# Lecture Notes: A Nanobody Facing a Greasy and Positively Charged Surface

The target is the toxin component of a toxin-antitoxin system from *Bordetella holmesii*, a member of the GNAT (acetyltransferase-fold) family. The binder is a nanobody.

Target sequence: MSTTQTWRIRALSASDLDTHLTALADVLQACVAGGASVNFLLPYSLQSATAFWRDKVRPGLQDGGVYLLAAWRGDTLEGTVQLDLDTPPNQPHRAEIRKLLVHPRARRQGLARALMLEVMVTCSP

Starting nanobody sequence: QVQLQESGGGLVQAGGSLKLSCTASGLTVSTSAVGWFRQIARKKREFVASIIGSGGRTNYLDSVKGRFIISRDDAKNTLYLQMNSLKPEDTAVYYCAADDDGLGGTNLGLFDYWGQGTQVTVSS

Structure prediction before any mutation:
Amino acid sequence: MSTTQTWRIRALSASDLDTHLTALADVLQACVAGGASVNFLLPYSLQSATAFWRDKVRPGLQDGGVYLLAAWRGDTLEGTVQLDLDTPPNQPHRAEIRKLLVHPRARRQGLARALMLEVMVTCSP
Amino acid sequence: QVQLQESGGGLVQAGGSLKLSCTASGLTVSTSAVGWFRQIARKKREFVASIIGSGGRTNYLDSVKGRFIISRDDAKNTLYLQMNSLKPEDTAVYYCAADDDGLGGTNLGLFDYWGQGTQVTVSS
């Protein structure tokens, strides 16, 4: 296990998501494809991954219900994590972690830990 | 609020069997990707088995294929793992996991909801 990797981690707005949409789709597709089994007849497409970010995540960035962090090594996006801020009324400060994704090429290098630490640092009222 | 609760762990001799259960609330097991992961002491959590979506397609870690059987009971909103021919290397904390977006397969990062884990110990 190496802890010497350096990632730039930044929160993404809805417009940032639009700018990085292809790279975000690549990360999701690689994570799903890395989990594919012999039971899948059709691989998870890049178009489906793009639709996930655009349709499921982008609205939450626009309305403030989702906080999205992404991690780059140089110009290459390698990981994400989301905080779901739209919690039940009786639990207003319970953020849920969703889609902690590490591209297979960046696995076992401490990226998941780095993303989670950044969540803790940047999570504020 | 999504909650997953495991049960059925314990101590068993090598060659024996255990059946794990995971009861879900706040999400629907039959339309989710649901599965089992395990953590062997001082190692990373690893995929064991999953069952995905309304089609019920299953995935297994190669080393458990043929010995472990994942299933679900839609009426009880419960996921199961039947573990047969248990080996000492199967000793681990077993976690139930769910992805209500239905994308999960074998990659733990796709699973957003997790149980607290149940200990399985296989003695030689």
């Amino acid at each position: 296990m190496s802890t010497t990797q350096t990632w730039r981690i930044r929160a993404l707005s809805a417009s940032d998501l639009d700018t990085h949409l292809t790279a975000l789709a690549d990360v999701l597709q690689a994570c799903v494809a890395g989990g594919a089994s012999v039971n899948f007849l059709l691989p998870y497409s890049l178009q489906s991954a793009t639709a996930f970010w655009r349709d499921k995540v982008r609205p939450g960035l626009q309305d403030g219900g989702v906080y999205l962090l992404a991690a780059w090594r140089g110009d290459t996006l390698e990981g994400t994590v989301q905080l779901d801020l739209d919690t039940p009324p009786n639990q207003p400060h319970r953020a849920e972690i969703r889609k902690l994704l590490v591209h297979p090429r960046a696995r076992r290098q401490g990226l998941a830990r780095a993303l989670m630490l950044e969540v803790m640092v940047t999570c504020s009222p | 609020q999504v909650q997953l609760q495991e049960s059925g762990g314990g101590l068993v001799q090598a060659g024996g069997s255990l059946k794990l259960s995971c009861t879900a609330s706040g999400l629907t097991v039959s339309t989710s990707a649901v599965g089992w992961f395990r953590q062997i002491a001082r190692k990373k959590r690893e995929f064991v088995a999953s069952i995905i979506g309304s089609g019920g397609r299953t995935n297994y870690l190669d080393s458990v294929k043929g010995r472990f059987i994942i299933s679900r009971d839609d009426a009880k909103n419960t996921l199961y793992l039947q573990m047969n021919s248990l080996k000492p290397e199967d000793t681990a904390v077993y976690y139930c996991a769910a992805d209500d977006d239905g994308l999960g397969g074998t990659n733990l990062g796709l699973f957003d909801y997790w149980g607290q884990g149940t200990q399985v110990t296989v003695s030689s």

The site poses a mixed chemical problem. Target residues Leu28, Val32, Phe40 and Phe52 offer a greasy surface, while Lys56, Arg98, Lys99, Arg107 and Arg108 crowd it with positive charge. Between them runs exposed backbone that can still form hydrogen bonds. A binder has to satisfy all three features at once, mostly through its long third loop, CDR3, with help from CDR2. Residues are numbered sequentially along each chain, not by an antibody scheme.

Structures and outcomes alike are computed: each change in binding reflects how a structure prediction model rates the variant's interface, and nothing here has been measured. Each variant is built on the incumbent, the best design so far. Try to guess each outcome before reading on.

## 1. L103F

The first edit swaps one greasy CDR3 side chain for a larger, aromatic one. In the starting design, the binder's Leu103 packs against the target's Leu28, Tyr44 and Phe52.

Consider L103F. Relative to the incumbent, the predicted affinity of this binder for the target is lowered, and by a wide margin. The starting design remains the incumbent.

The model settles on no reliable placement for Phe103, so its new contacts can't be read. Phenylalanine keeps the greasy character but is bulkier, so the likely problem is size.

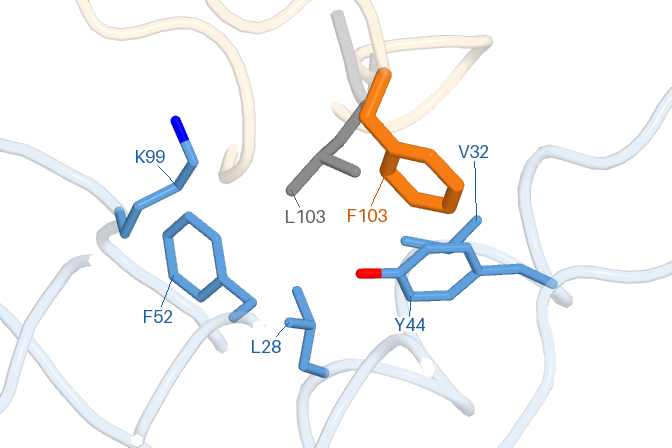
Close-up of L103F laid onto the earlier design's pose, with the old side chain in gray, the new one in orange and target residues Leu28, Val32, Tyr44, Phe52 and Lys99 in blue. Each close-up shows one of several predicted models, with close polar atoms joined by dashes; the text goes by what most predictions agree on, which may be fewer bonds.

## 2. D112E

This edit keeps the negative charge and lengthens the side chain by one carbon. The binder's Asp112, late in CDR3, packs on the target's Arg98, forms a salt bridge with Lys99, and uses its side chain to hydrogen-bond to the backbone of Lys99.

Under D112E, predicted affinity for the target goes down sharply. The incumbent stays as it was.

Glu112 has no dependable modelled position. Since the charge is unchanged, the extra length is the probable culprit: the shorter acid seems to suit this spot, where it serves both a charged group and the backbone.

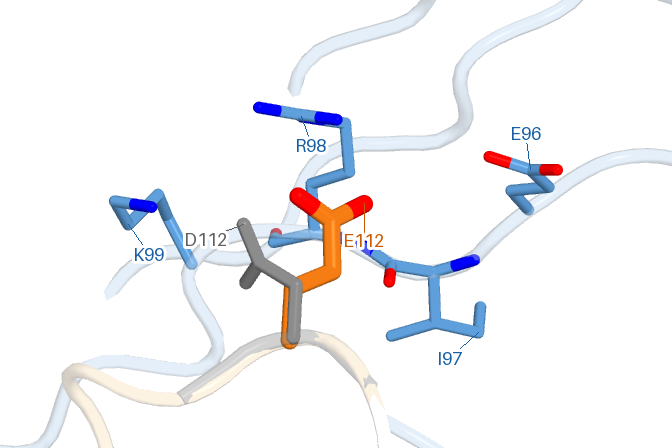
Close-up of D112E laid onto the earlier design's pose, with target residues Glu96, Ile97, Arg98 and Lys99.

## 3. D101L

Here a charged CDR3 residue becomes a greasy one of similar size. The binder's Asp101 sits where the two characters of the site meet: it packs on the target's Phe52 and Lys99 and forms salt bridges with Lys56 and Lys99.

Computationally, the binder carrying D101L binds far less favorably than the incumbent, which is kept.

The pose around Leu101 is too uncertain to interpret. The plainest inference is electrostatic: leucine can lie against Phe52, but it can't pair with two lysines.

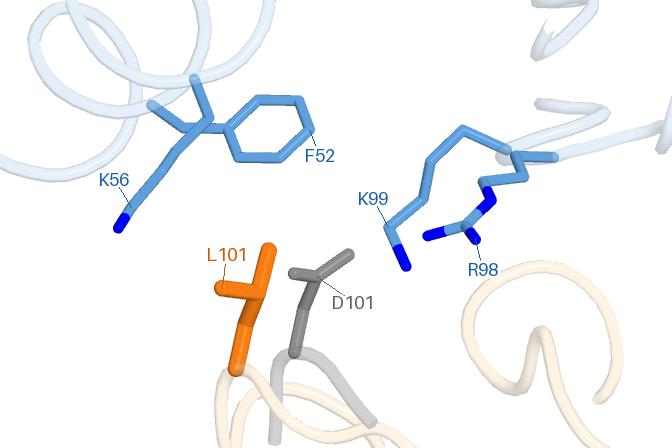
Close-up of D101L, with target residues Phe52, Lys56, Arg98 and Lys99.

## 4. L103I/G105D/G109F

Three CDR3 edits arrive together. Leu103 is the greasy contact met above, now exchanged for a branched isomer. The binder's Gly105 has no steady target contact and gains a negative charge. Its Gly109 forms a backbone-to-backbone hydrogen bond with the target's Leu100 and takes on a large aromatic ring.

L103I/G105D/G109F is predicted to weaken binding to the target, clearly though not as drastically as the variants so far. The starting design is still the incumbent.

None of the three new residues is placed with confidence. With the edits made jointly, the loss can't be assigned to any one of them.

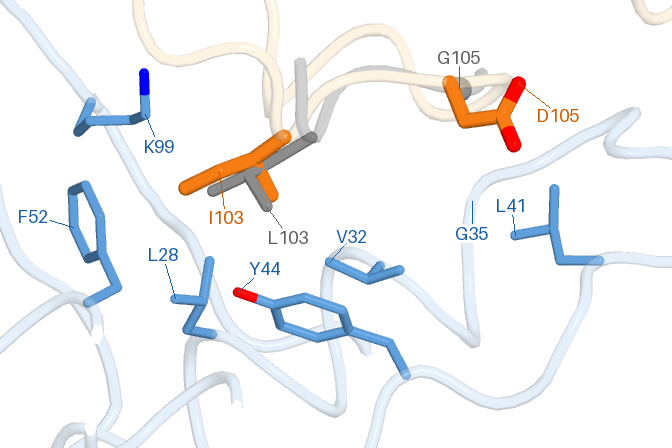
Close-up of L103I and G105D, with target residues Leu28, Val32, Gly35, Leu41, Tyr44, Phe52 and Lys99.

## 5. T58S

Attention moves to CDR2. The binder's Thr58 makes no steady contact with the target, and the edit trims one methyl group while keeping the hydroxyl.

Consider T58S. Relative to the incumbent, the predicted affinity of this binder for the target is raised. The variant becomes the new incumbent, so Ser58 is carried forward.

The new serine only grazes the target's Asn39. So slight a contact doesn't explain the gain, and the reason is best left open.

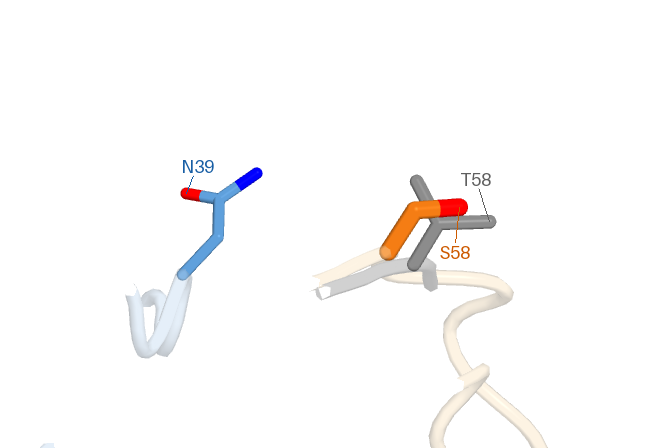
Close-up of T58S, with target residue Asn39.

## 6. I52L

The binder's Ile52, also in CDR2, packs on the target's Phe40. The edit substitutes another greasy side chain of the same size but different branching.

Under I52L, predicted affinity for the target holds steady. The incumbent is retained, with Ile52 in place.

Leu52 has no steady contact with the target, so the packing on Phe40 disappears at no visible cost. That contact probably contributes little in this design.

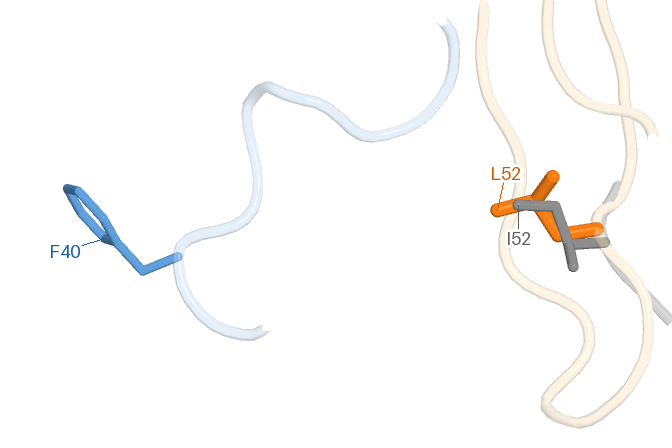
Close-up of I52L, with target residue Phe40.

## 7. D101M

Position 101 returns, this time with a long, flexible, uncharged side chain. In the incumbent, the binder's Asp101 packs on the target's Phe52 and pairs with Lys56 and Lys99.

Computationally, the binder carrying D101M binds much less favorably than the incumbent, which stands.

This time the new residue can be seen: Met101 packs on Phe52 and Lys56, but both salt bridges are gone. Nearby, the binder's Leu103 loses its packing on Leu28, Gly109 loses its backbone bond with Leu100, and the binder's Lys44 lies close to the like-charged Arg108. As with leucine, greasy contact doesn't seem to make up for the missing negative charge.

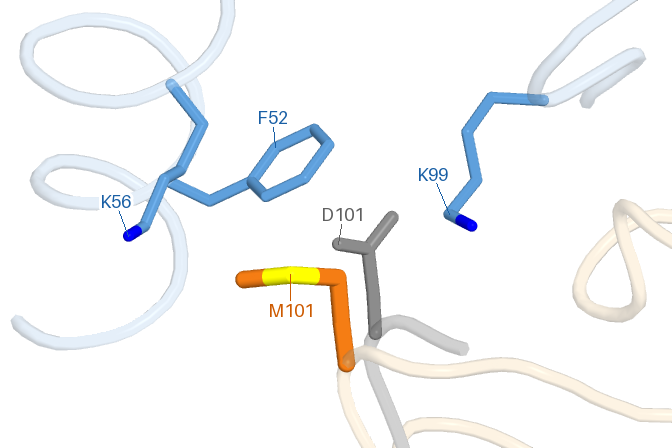
Close-up of D101M, with target residues Phe52, Lys56 and Lys99.

## 8. L103A

Having been enlarged earlier, Leu103 is now cut back to a single methyl group. In the incumbent it still packs on the target's Leu28, Tyr44 and Phe52.

L103A is predicted to weaken binding to the target severely. The incumbent does not change.

Ala103 has no trustworthy pose. Alanine is greasy but small, so it probably can't cover the surface that leucine covers. Together with the phenylalanine result, this suggests a preference for intermediate size.

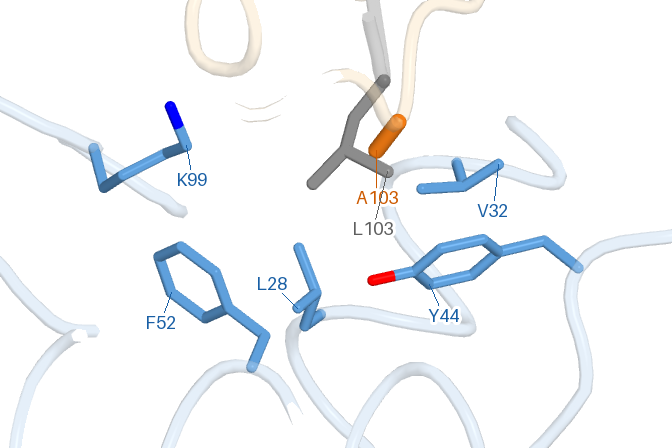
Close-up of L103A, with target residues Leu28, Val32, Tyr44, Phe52 and Lys99.

## 9. Y113N

The binder's Tyr113, at the end of CDR3, packs on the target's Arg98 and hydrogen-bonds to it. The edit puts a smaller, polar, non-aromatic side chain there.

Consider Y113N. Relative to the incumbent, the predicted affinity of this binder for the target is lowered, plainly but not extremely. The incumbent keeps Tyr113.

Asn113 makes no steady contact with the target. The binder's Asp100 and Asp101 both gain salt bridges with Arg98, yet the variant still falls behind. Asparagine is probably too small to replace tyrosine's broad contact with the arginine.

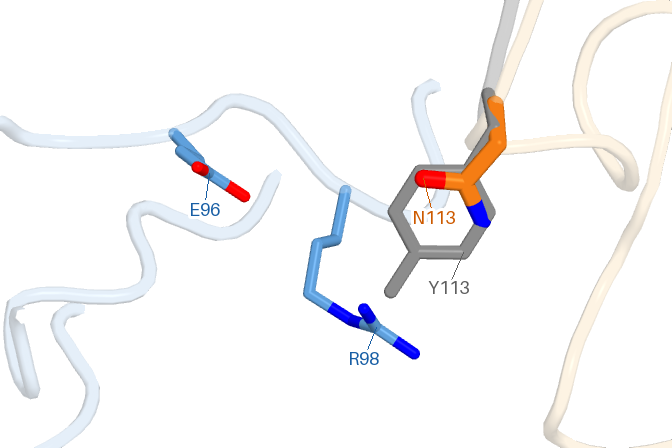
Close-up of Y113N, with target residues Glu96 and Arg98.

## 10. G109R

The binder's Gly109 has no side chain, and its backbone bonds to the backbone of the target's Leu100. The edit introduces a long, positively charged one.

Under G109R, predicted affinity for the target goes down steeply. The incumbent is unchanged.

Arg109 is not placed confidently. Bulk is the simplest explanation, and a further positive charge near a surface rich in lysine and arginine is unlikely to help.

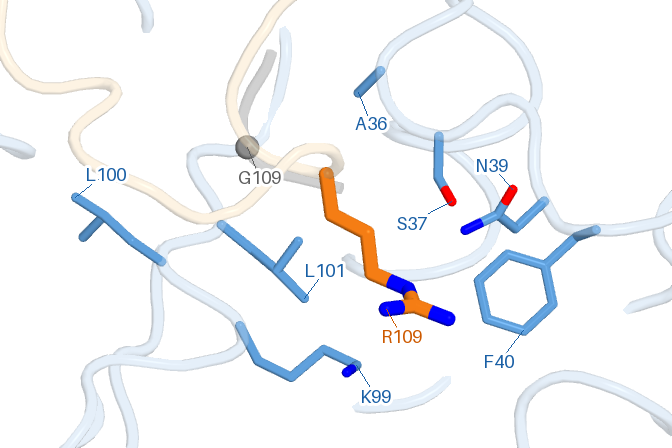
Close-up of G109R, with target residues Ala36, Ser37, Asn39, Phe40, Lys99, Leu100 and Leu101.

## 11. G109Y

The same glycine now receives a large aromatic side chain with no charge. The contact at stake is again the backbone bond between the binder's Gly109 and the target's Leu100.

Computationally, the binder carrying G109Y binds far less favorably than the incumbent, which is kept.

Tyr109 does pack on Leu100, but the backbone bond is lost, as is the packing of the binder's Leu110 on the target's Leu101. Removing the charge doesn't rescue the position, which points to size as the shared difficulty.

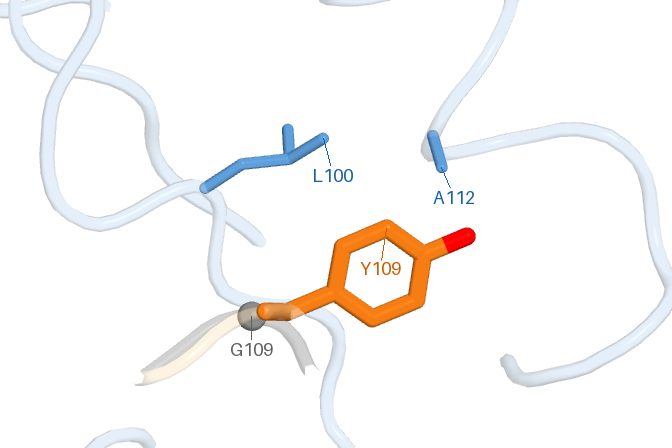
Close-up of G109Y, with target residues Leu100 and Ala112.

## 12. N107Y

The binder's Asn107, in the middle of CDR3, lightly touches the target's Cys31. The edit replaces a small polar side chain with a large aromatic one that keeps a polar end.

N107Y is predicted to strengthen binding to the target. It becomes the new incumbent, now carrying Ser58 and Tyr107.

Tyr107 packs on the target's Cys31, Leu101 and Arg107, and its side chain hydrogen-bonds to the backbone of Val102. The likely reason is that a ring with a hydroxyl can use both the greasy and the polar parts of this patch.

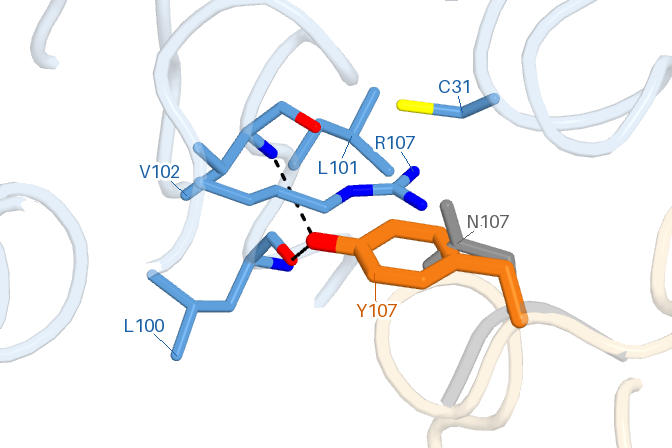
Close-up of N107Y, with target residues Cys31, Leu100, Leu101, Val102 and Arg107.

## 13. L103I/Y107W/L110T

Three CDR3 contacts change at once. Leu103 packs on the target's Leu28, Tyr44 and Phe52. Tyr107 makes the contacts just described. The binder's Leu110 packs on Cys31, Val32 and Leu101, while its backbone hydrogen-bonds to Lys99. The edits bring in a branched isomer, a larger ring system and a smaller, more polar side chain.

Consider L103I/Y107W/L110T. Relative to the incumbent, the predicted affinity of this binder for the target is lowered drastically. The incumbent remains.

No new residue has a reliable pose. Three established contacts are disturbed together, so the blame can't be divided.

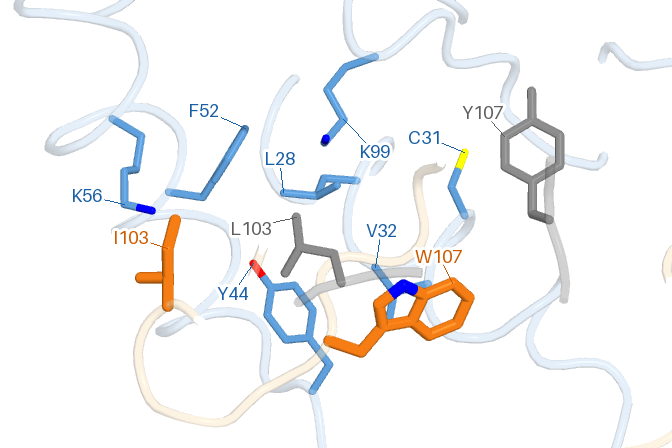
Close-up of Y107W and L103I laid onto the earlier design's pose, with target residues Leu28, Cys31, Val32, Tyr44, Phe52, Lys56 and Lys99.

## 14. R57T/S58T/G105T

This variant places threonine at three positions. In the incumbent, the binder's Arg57 grazes the target's Phe40, while Ser58 and Gly105 have no steady contact. S58T restores the residue found in the starting design.

Under R57T/S58T/G105T, predicted affinity for the target goes up. All three edits are carried forward in the new incumbent.

Thr57 packs on the target's Asn39, and the backbone of Thr58 hydrogen-bonds to Asn39. Thr105 packs on Val32, Val38 and Phe40, and its side chain hydrogen-bonds to the backbone of Val32. The binder's Asn59 and Thr106 also gain contacts with Val38, and the side chain of Asn59 bonds to the backbone of Asn39. Small side chains that are part greasy, part polar plausibly suit this mixed patch, but the edits' separate shares are unknown.

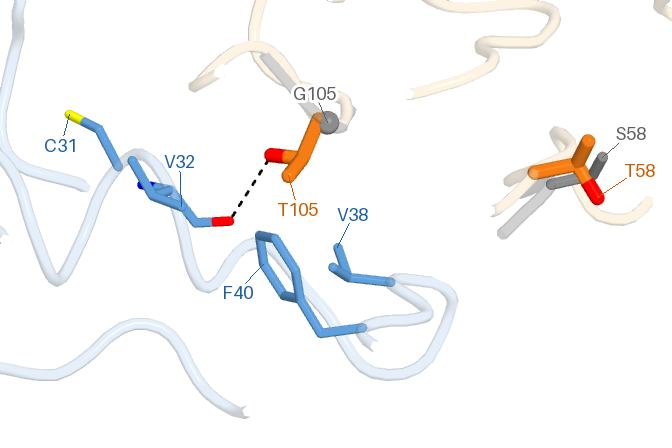
Close-up of G105T and S58T, with target residues Cys31, Val32, Val38 and Phe40.

## 15. G109Y

G109Y is tried again, now on the improved background. The binder's Gly109 still shares its backbone bond with the target's Leu100.

Computationally, the binder carrying G109Y binds far less favorably than the incumbent, which is retained.

Tyr109 again packs on Leu100 without the backbone bond. The contacts of Asn59 with Val38 and Asn39 vanish too, along with the packing of Thr105 on Val38. The better background doesn't make room for the larger side chain.

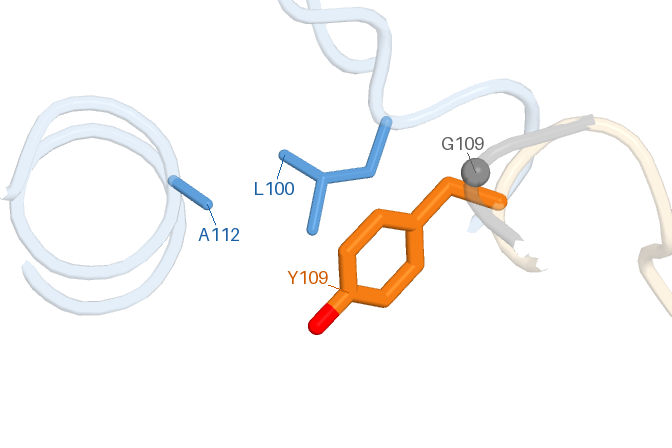
Close-up of G109Y, with target residues Leu100 and Ala112.

## The best design

The overall best is the R57T/S58T/G105T variant, which also carries N107Y. Position 58 has returned to threonine, so it differs from the start at positions 57, 105 and 107. Its predicted binding is far better than that of the starting design.

Final nanobody sequence: QVQLQESGGGLVQAGGSLKLSCTASGLTVSTSAVGWFRQIARKKREFVASIIGSGGTTNYLDSVKGRFIISRDDAKNTLYLQMNSLKPEDTAVYYCAADDDGLGTTYLGLFDYWGQGTQVTVSS

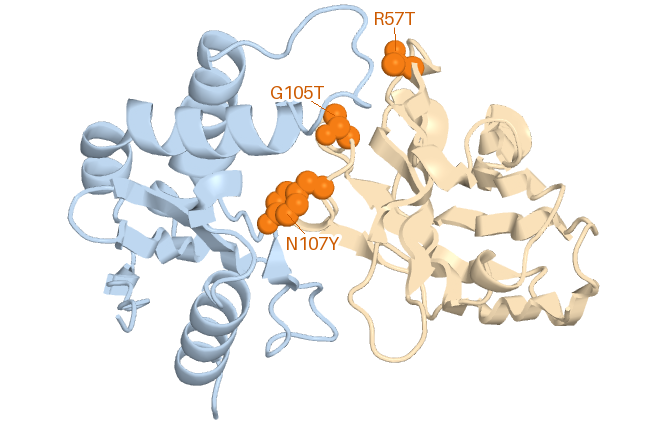
The whole final complex, with the target in pale blue, the binder in pale orange and the side chains that differ from the start as orange spheres.

## What this target wants from a binder

The predictions favor a CDR3 that carries most of the interface. At 101 they favor a negative charge facing the target's Lys56 and Lys99; both greasy replacements fail. At 112 they favor aspartate, and even glutamate is poorly tolerated. Position 103 calls for leucine against Leu28, Tyr44 and Phe52: phenylalanine and alanine each lose heavily, while isoleucine appears only in combinations. Position 109 favors glycine, since arginine and tyrosine both fail there.

Tyrosine is favored at 107, where it replaces asparagine with profit, and at 113, where asparagine is a poor substitute. Tryptophan at 107 and threonine at 110 remain unresolved, having been tried only alongside other edits.

Around Val38 and Asn39, threonines at 57, 58 and 105 are favored as a set. Serine at 58 also helps in the original background, so that position has no single settled answer. Position 52 accepts either isoleucine or leucine.

What to avoid, then, is giving up negative charge near the lysines, adding bulk at 109, or changing the size of the side chain at 103.